# Designing a minibinder against a gas vesicle protein

The binder in this study, a 91-residue minibinder, covered a helical surface on a gas vesicle protein from Streptomycetaceae. That surface mixed aromatic and aliphatic side chains with arginines and glutamates.

Target sequence: MHDPASPTPNSSEPTSTVSYGVAFETVGRVIAWYSREILAERRSPAPDTARMEQLIAEHRECMQDQARLEEAGGEEMAQLNARYAARLEELGSPGA

Starting binder: EEEEEEDEDSAAKRARRRYAIRRFLKKLQKRALKAEEKGDEEGLEYALLLLEFLQIAYSDIRYFKEMYEEYRDEFEDLDDELFEEFEEALQ

Modelled complex:
């Protein structure tokens, strides 16, 4: 009955070893990227309103996810960390 | 490979500092959500600026030390009790 846990993406460690501080930091780095982008758009001479609204909505989702770490179990914490680490790579890539 | 060679005293200071930053971040997030609900554009921009700073500072102590002087008054204005606790954790 225990078999359907294999589709985890890139896990060399099946145990939930991600600490709260590590997960908080990972999500926080994505939040910081959004904060910077929103401020830059607001300071632009011709702000793109649609882009700014999208950035704000996504930023809000990230902040809500970071707050959920307070009550997250080890598995949810590890899932959020992995999700945001992948997101951070997408955002930090110059070609993306 | 990102294992740090830490003195235990240094590790305890880092943990206290990170804990204090997390508490500030929670308060800022609540302020940002309230500012957005009320249409308080100035308050939202203020909260976003401090959020960016603290999220980076959480993982980068050198950045924090350099930029803290610029944001010190804003932190004190935000919550003076939490700010005093935060400064004790820094020193």

Every structure was computed, and every change in binding reflects a prediction model's judgment of the interface, with nothing measured. Each mutant was built on the running best, initially the starting binder, and compared with it.

## 1. Positions 45 and 48

Aspartate in place of the binder's Glu45, with tryptophan in place of Leu48, made binding much less likely, by the model. Leu48 had rested against the target's Ile38 and Leu39, while Glu45 grazed Leu39 and Arg42. The mutant could not be placed reliably; perhaps tryptophan was too bulky for that aliphatic patch.

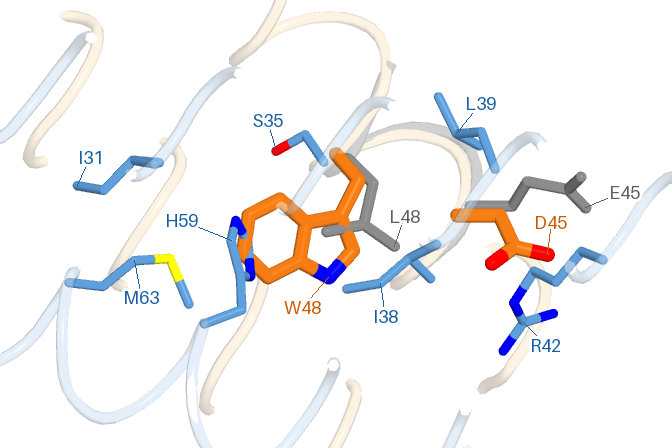
Trp48 and Asp45, laid onto the earlier pose, near the target's Ile38, Leu39 and Arg42, with old side chains gray, new ones orange and target residues blue. The close-ups each come from a single predicted structure, whose polar contacts are dashed; some don't hold up in repeat predictions, and the text doesn't count them.

## 2. Positions 22 and 26

With leucines in place of the binder's Arg22 and Lys26, the model found binding less likely. Arg22 had lain against the target's Tyr20 and Phe24, and Lys26 had formed a salt bridge with the target's Glu70. Leucine offers neither their reach nor their charge, which may explain why no dependable pose emerged.

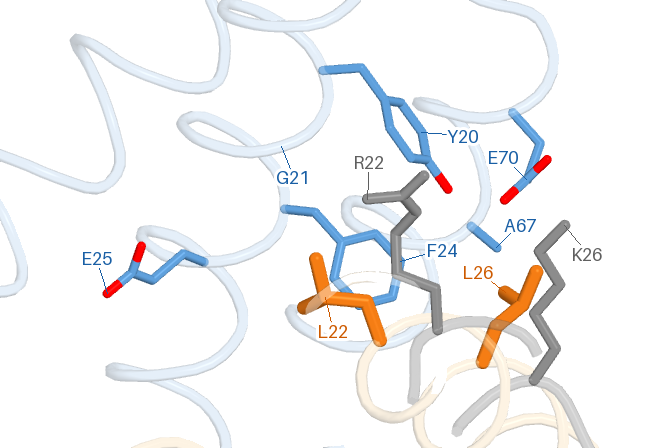
Leu22 and Leu26 with the target's Tyr20, Phe24 and Glu70.

## 3. Positions 22 and 58

Glutamate in place of the binder's Arg22 and asparagine in place of Tyr58 lowered the predicted likelihood of binding. Both original residues had touched the target's Phe24. The new pose was uncertain, but shorter polar side chains would plausibly cover that ring poorly.

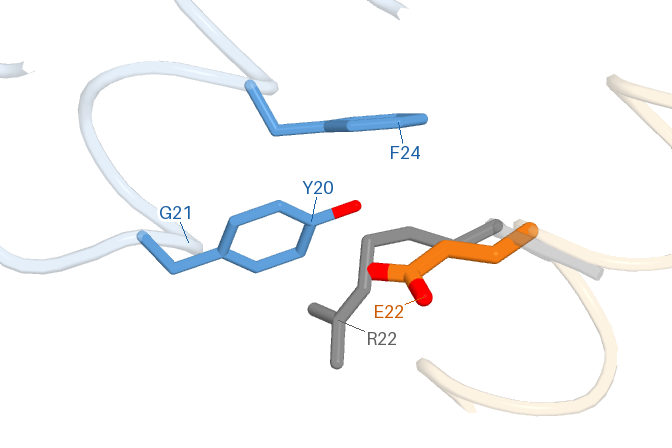
Glu22 beside the target's Tyr20 and Phe24.

## 4. Positions 33 and 36

A mutant with glutamine in place of the binder's Leu33 and arginine in place of Glu36 was less likely to bind, by the model. Leu33 had leaned on the target's Arg60, and Glu36 had paired with its charge. No convincing complex was found, possibly because the new arginine turned attraction into repulsion.

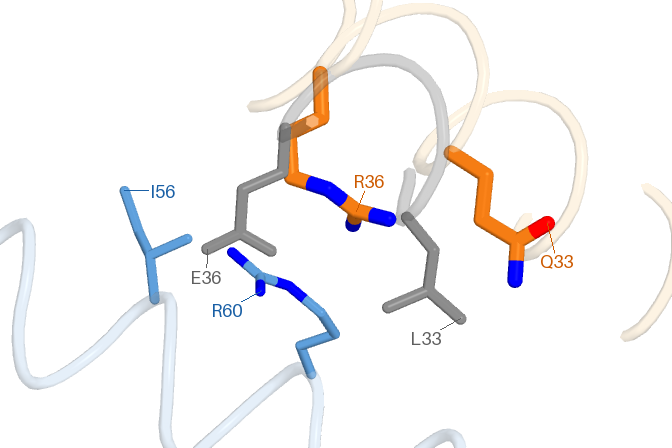
Gln33 and Arg36 with the target's Ile56 and Arg60.

## 5. Positions 51 and 58

Lysine in place of the binder's Leu51, with tryptophan in place of Tyr58, left binding far less likely in the prediction. Leu51 had only brushed the target's Ser35, His59 and Met63, while Tyr58 sat against Phe24 and Glu25. A partly buried charge or an oversized ring could have been responsible, but no reliable pose was available to tell.

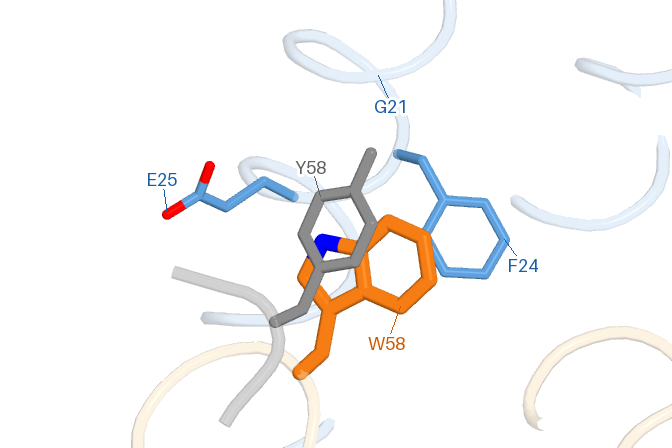
Trp58 near the target's Phe24 and Glu25.

## 6. Positions 25 and 51

Isoleucine in place of the binder's Leu25 and glutamine in place of Leu51 made binding much more likely, by the model. Ile25 kept leucine's contact with the target's Phe24, and Gln51 settled against the target's Ile31. A neutral amide may suit this partly polar site, although these modest contact changes hardly explained so large a gain. This mutant became the running best.

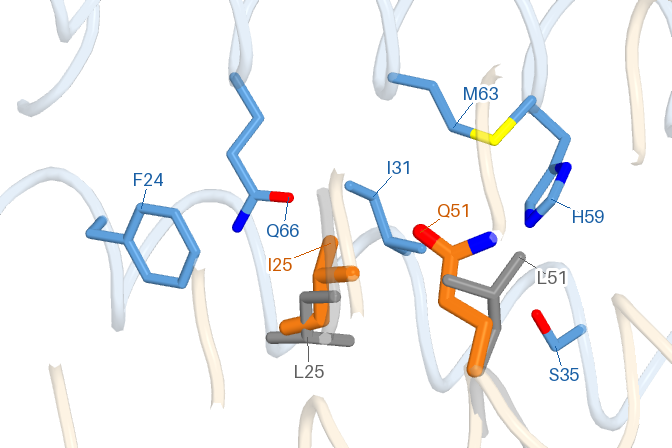
Ile25 and Gln51 with the target's Phe24, Ile31, Ser35 and His59.

## 7. Positions 25 and 55

The model judged binding less likely with phenylalanine in place of the binder's Ile25 and tyrosine in place of Gln55. Phe25 touched the target's Gly28 as well as Phe24, while Tyr55 exchanged a hydrogen bond to the target's Gln66 for one to Arg29. The binder's Gln51 gained hydrogen bonds, but its Tyr58 left the target's Phe24 and its Ser59 left Glu25. The larger rings seemed to shift the interface, gaining some contacts at the expense of others.

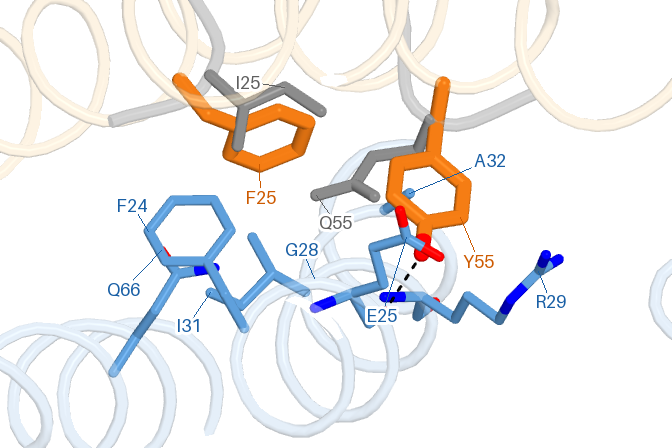
Phe25 and Tyr55 with the target's Phe24, Gly28, Arg29 and Gln66, the old binder laid onto the new pose.

## 8. Positions 25 and 45

Valine in place of the binder's Ile25, with serine in place of Glu45, sharply reduced the modelled likelihood of binding. In the running best, Ile25 met the target's Phe24, and Glu45 lay on Leu39 while forming a salt bridge with Arg42. The mutant's placement was unresolved; both replacements may have been too short, and serine lacked the charge.

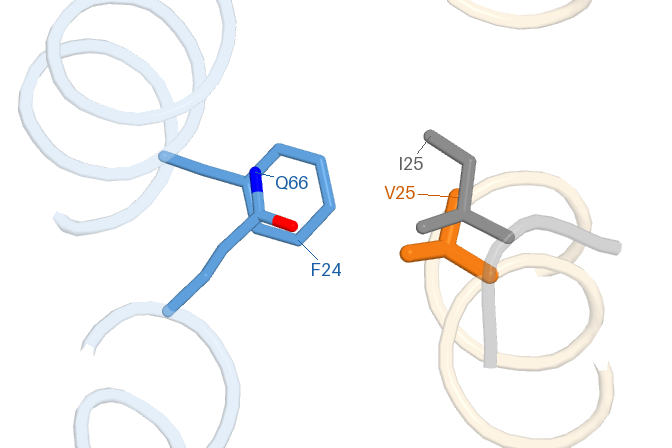
Val25 with the target's Phe24 and Gln66.

## 9. Positions 45 and 48

With lysine in place of the binder's Glu45 and methionine in place of Leu48, the mutant was much less likely to bind, by the model. No trustworthy pose remained. Lysine presumably brought a positive charge toward the target's Arg42, and flexible methionine may have fitted Ile38 and Leu39 less snugly.

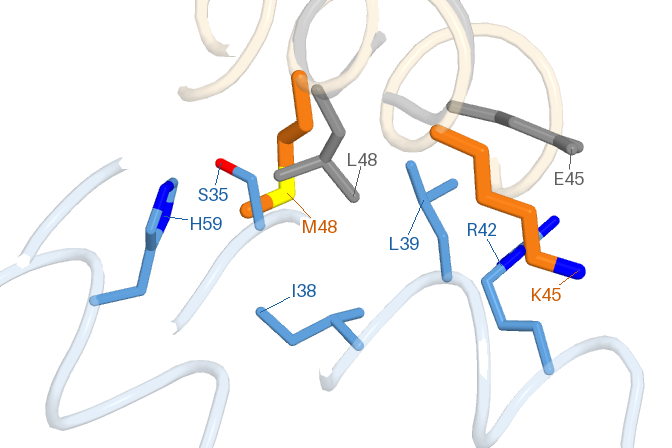
Lys45 and Met48, laid onto the earlier pose, near the target's Ile38, Leu39 and Arg42.

## 10. Positions 22 and 29

Predicted binding became far less likely with glycine in place of the binder's Arg22 and lysine in place of Gln29. Gln29 had touched the target's Met63 and hydrogen-bonded to Gln66. The model could not settle on a complex. Glycine removed the side chain covering the target's Tyr20 and Phe24 and may also have loosened the helix.

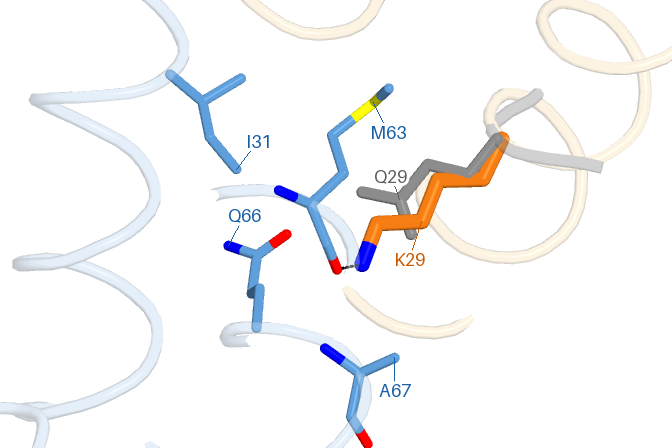
Lys29 near the target's Met63 and Gln66.

## 11. Positions 41 and 45

Glutamine in place of the binder's Glu41 and proline in place of Glu45 gave a mutant less likely to bind, by the model. Gln41, like the glutamate, merely skimmed the target's Arg42. Pro45 still touched that arginine but gave up the salt bridge and the contact with the target's Leu39, which probably contributed, as might proline's strain on a helix.

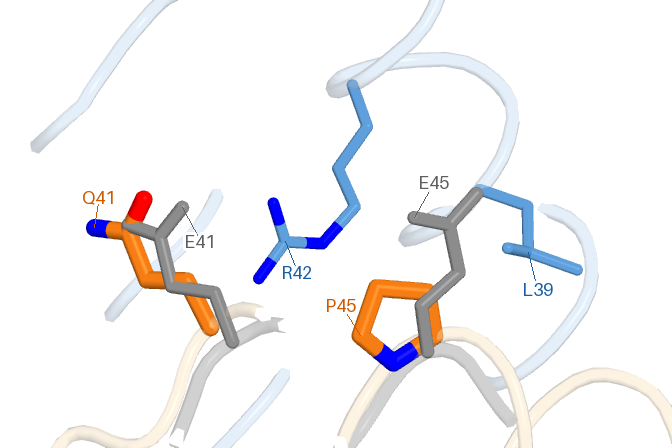
Gln41 and Pro45 with the target's Leu39 and Arg42.

## 12. Positions 51 and 52

Arginine in place of the binder's Gln51, with histidine in place of Glu52, made binding much less likely in the model. Gln51 had contacted the target's Ile31, and Glu52 had formed a salt bridge with Arg36. The pose became unreliable, perhaps because an acid was removed and a base added beside an already positive surface.

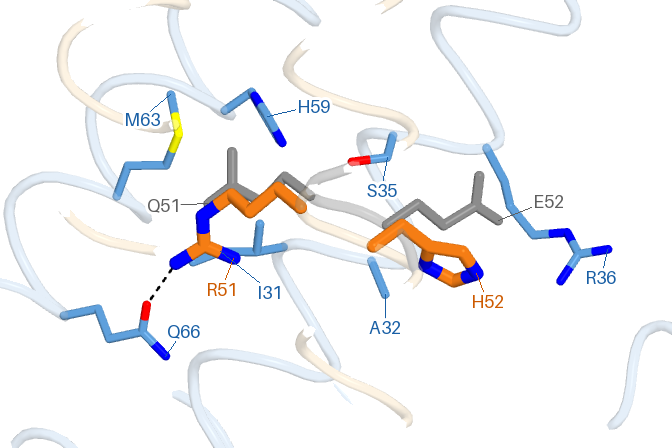
Arg51 and His52 among the target's Ile31, Ser35, Arg36 and His59.

## 13. Positions 45 and 48

For asparagine in place of the binder's Glu45 and glutamine in place of Leu48, the model rated binding far less likely. It offered no firm placement. Neutral asparagine could not form the salt bridge with the target's Arg42, and polar glutamine was probably a poor partner for Ile38 and Leu39.

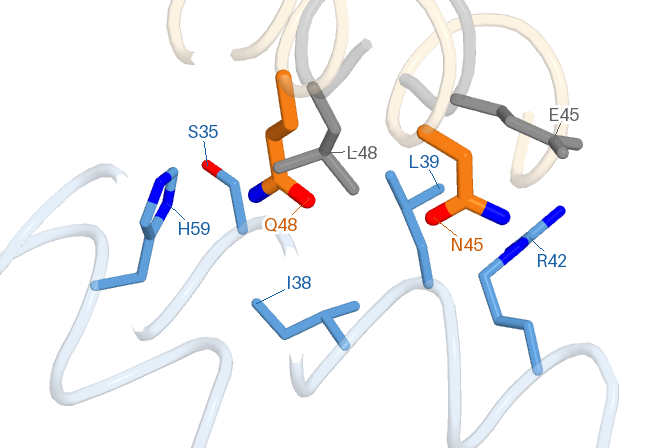
Asn45 and Gln48, laid onto the earlier pose, near the target's Ile38, Leu39 and Arg42.

## 14. Positions 64 and 70

Glutamines in place of the binder's Phe64 and Glu70 made it more likely to bind, by the model. Neither position, both in the third helix, touched the target consistently before or after. The binder's Glu45 gained a salt bridge with the target's Arg43, so any effect was presumably indirect. Both mutations entered the running best.

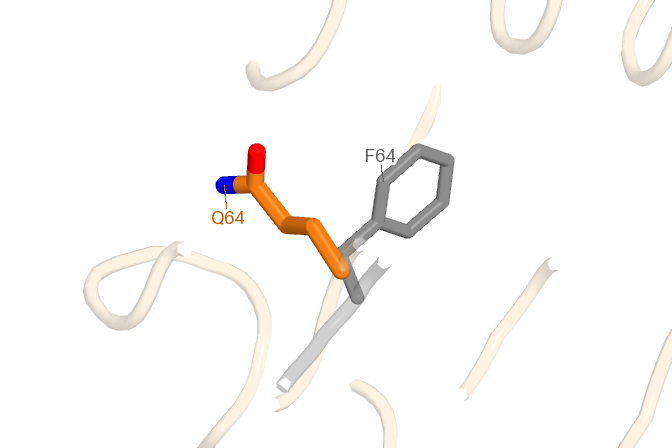
Gln64, with no target residue close enough to draw.

## 15. Positions 25 and 29

Leucine in place of the binder's Ile25 and asparagine in place of Gln29 raised the predicted likelihood of binding. The restored leucine still met the target's Phe24, and Asn29 kept the contacts with Met63 and Gln66. The binder's Arg18, Lys26 and Ala32 newly reached the target's Glu25, Phe24 and Met63, respectively, although its Gln55 lost Ile31 and Gln66. The shorter amide may have let the first helix sit closer. This mutant became the running best.

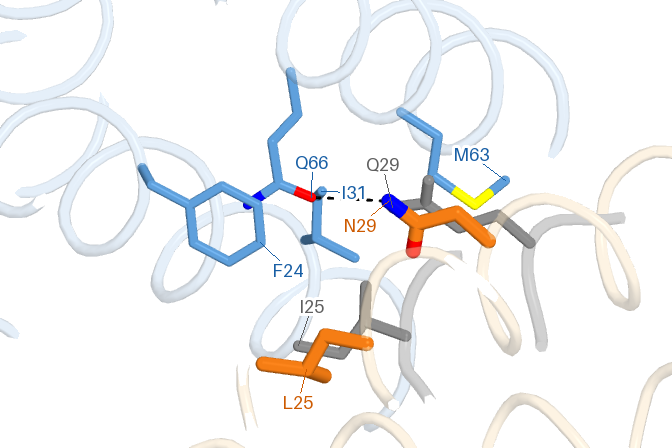
Leu25 and Asn29 with the target's Phe24, Met63 and Gln66.

## 16. Positions 45 and 52

With leucine in place of the binder's Glu45 and phenylalanine in place of Glu52, binding was less likely, by the model. Leu45 lay against the target's Leu39 and Arg42, and Phe52 against Ala32 and Arg36. However, the salt bridges to the target's Arg42 and, farther away, Glu25 disappeared. Added hydrophobic contact apparently did not make up for lost charge pairing.

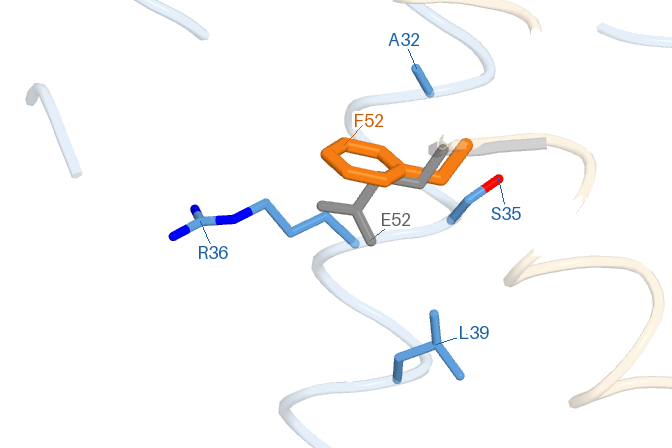
Phe52 with the target's Ala32 and Arg36.

## 17. Positions 32 and 49

Valine in place of the binder's Ala32 and glutamate in place of Leu49 left the mutant about as likely to bind, by the model. Val32 stayed on the target's Met63, while Glu49 kept the Leu39 contact and added a salt bridge with Arg43. The binder's Glu36 lost touch with the target's Ile56, so gains and losses may have cancelled. Neither mutation was carried forward.

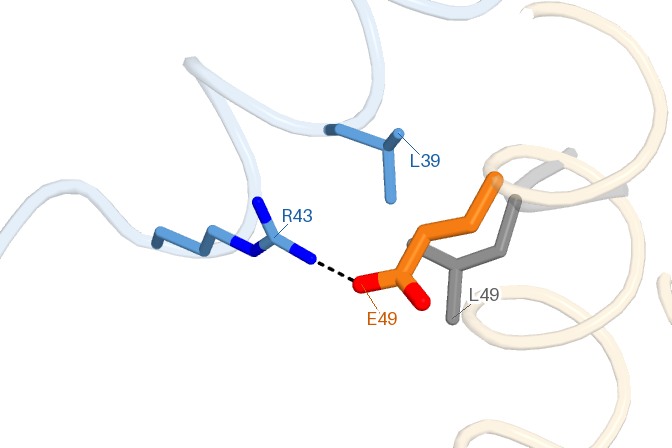
Glu49 with the target's Leu39 and Arg43.

## What the target wanted

The best design overall was mutant 15, with a confidently predicted interface and a much higher modelled likelihood of binding than the start. It carried Asn29, Gln51, Gln64 and Gln70, with position 25 back at leucine.

Final binder: EEEEEEDEDSAAKRARRRYAIRRFLKKLNKRALKAEEKGDEEGLEYALLLQEFLQIAYSDIRYQKEMYEQYRDEFEDLDDELFEEFEEALQ

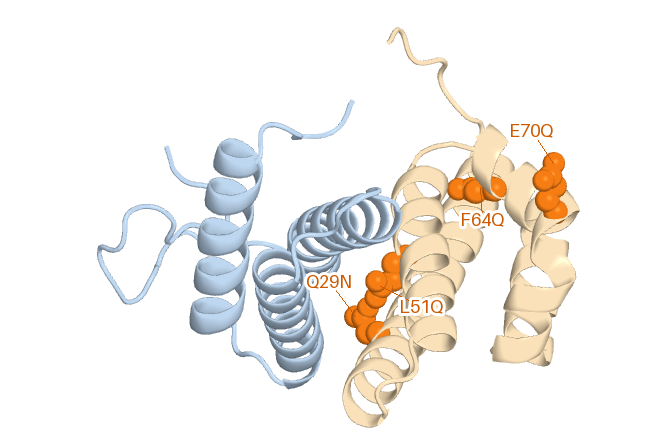
The final complex, with the target pale blue, the binder pale orange and side chains differing from the start as orange spheres.

Because mutations came in pairs, preferences at single positions remained inferences. On the binder's first helix, the predictions favored long, basic Arg22 and Lys26 over the target's Tyr20 and Phe24, with Lys26 also pairing with the target's Glu70. They favored leucine or isoleucine at 25 against Phe24, a neutral amide at 29 for Gln66, and Leu33 and Glu36 against Arg60.

On the second helix, they favored Leu48 on the target's Ile38 and Leu39, glutamates at 45 and 52 facing Arg42 and Arg36, and Tyr58 beside Glu25. Neutral Gln51 was also preferred, and in the final complex it hydrogen-bonded to the target's Ser35 and His59.

The predictions argued against positive charges facing the target's arginines, larger rings at binder positions 25, 48, 55 and 58, and any of the tested replacements for Arg22, Glu45 or Leu48.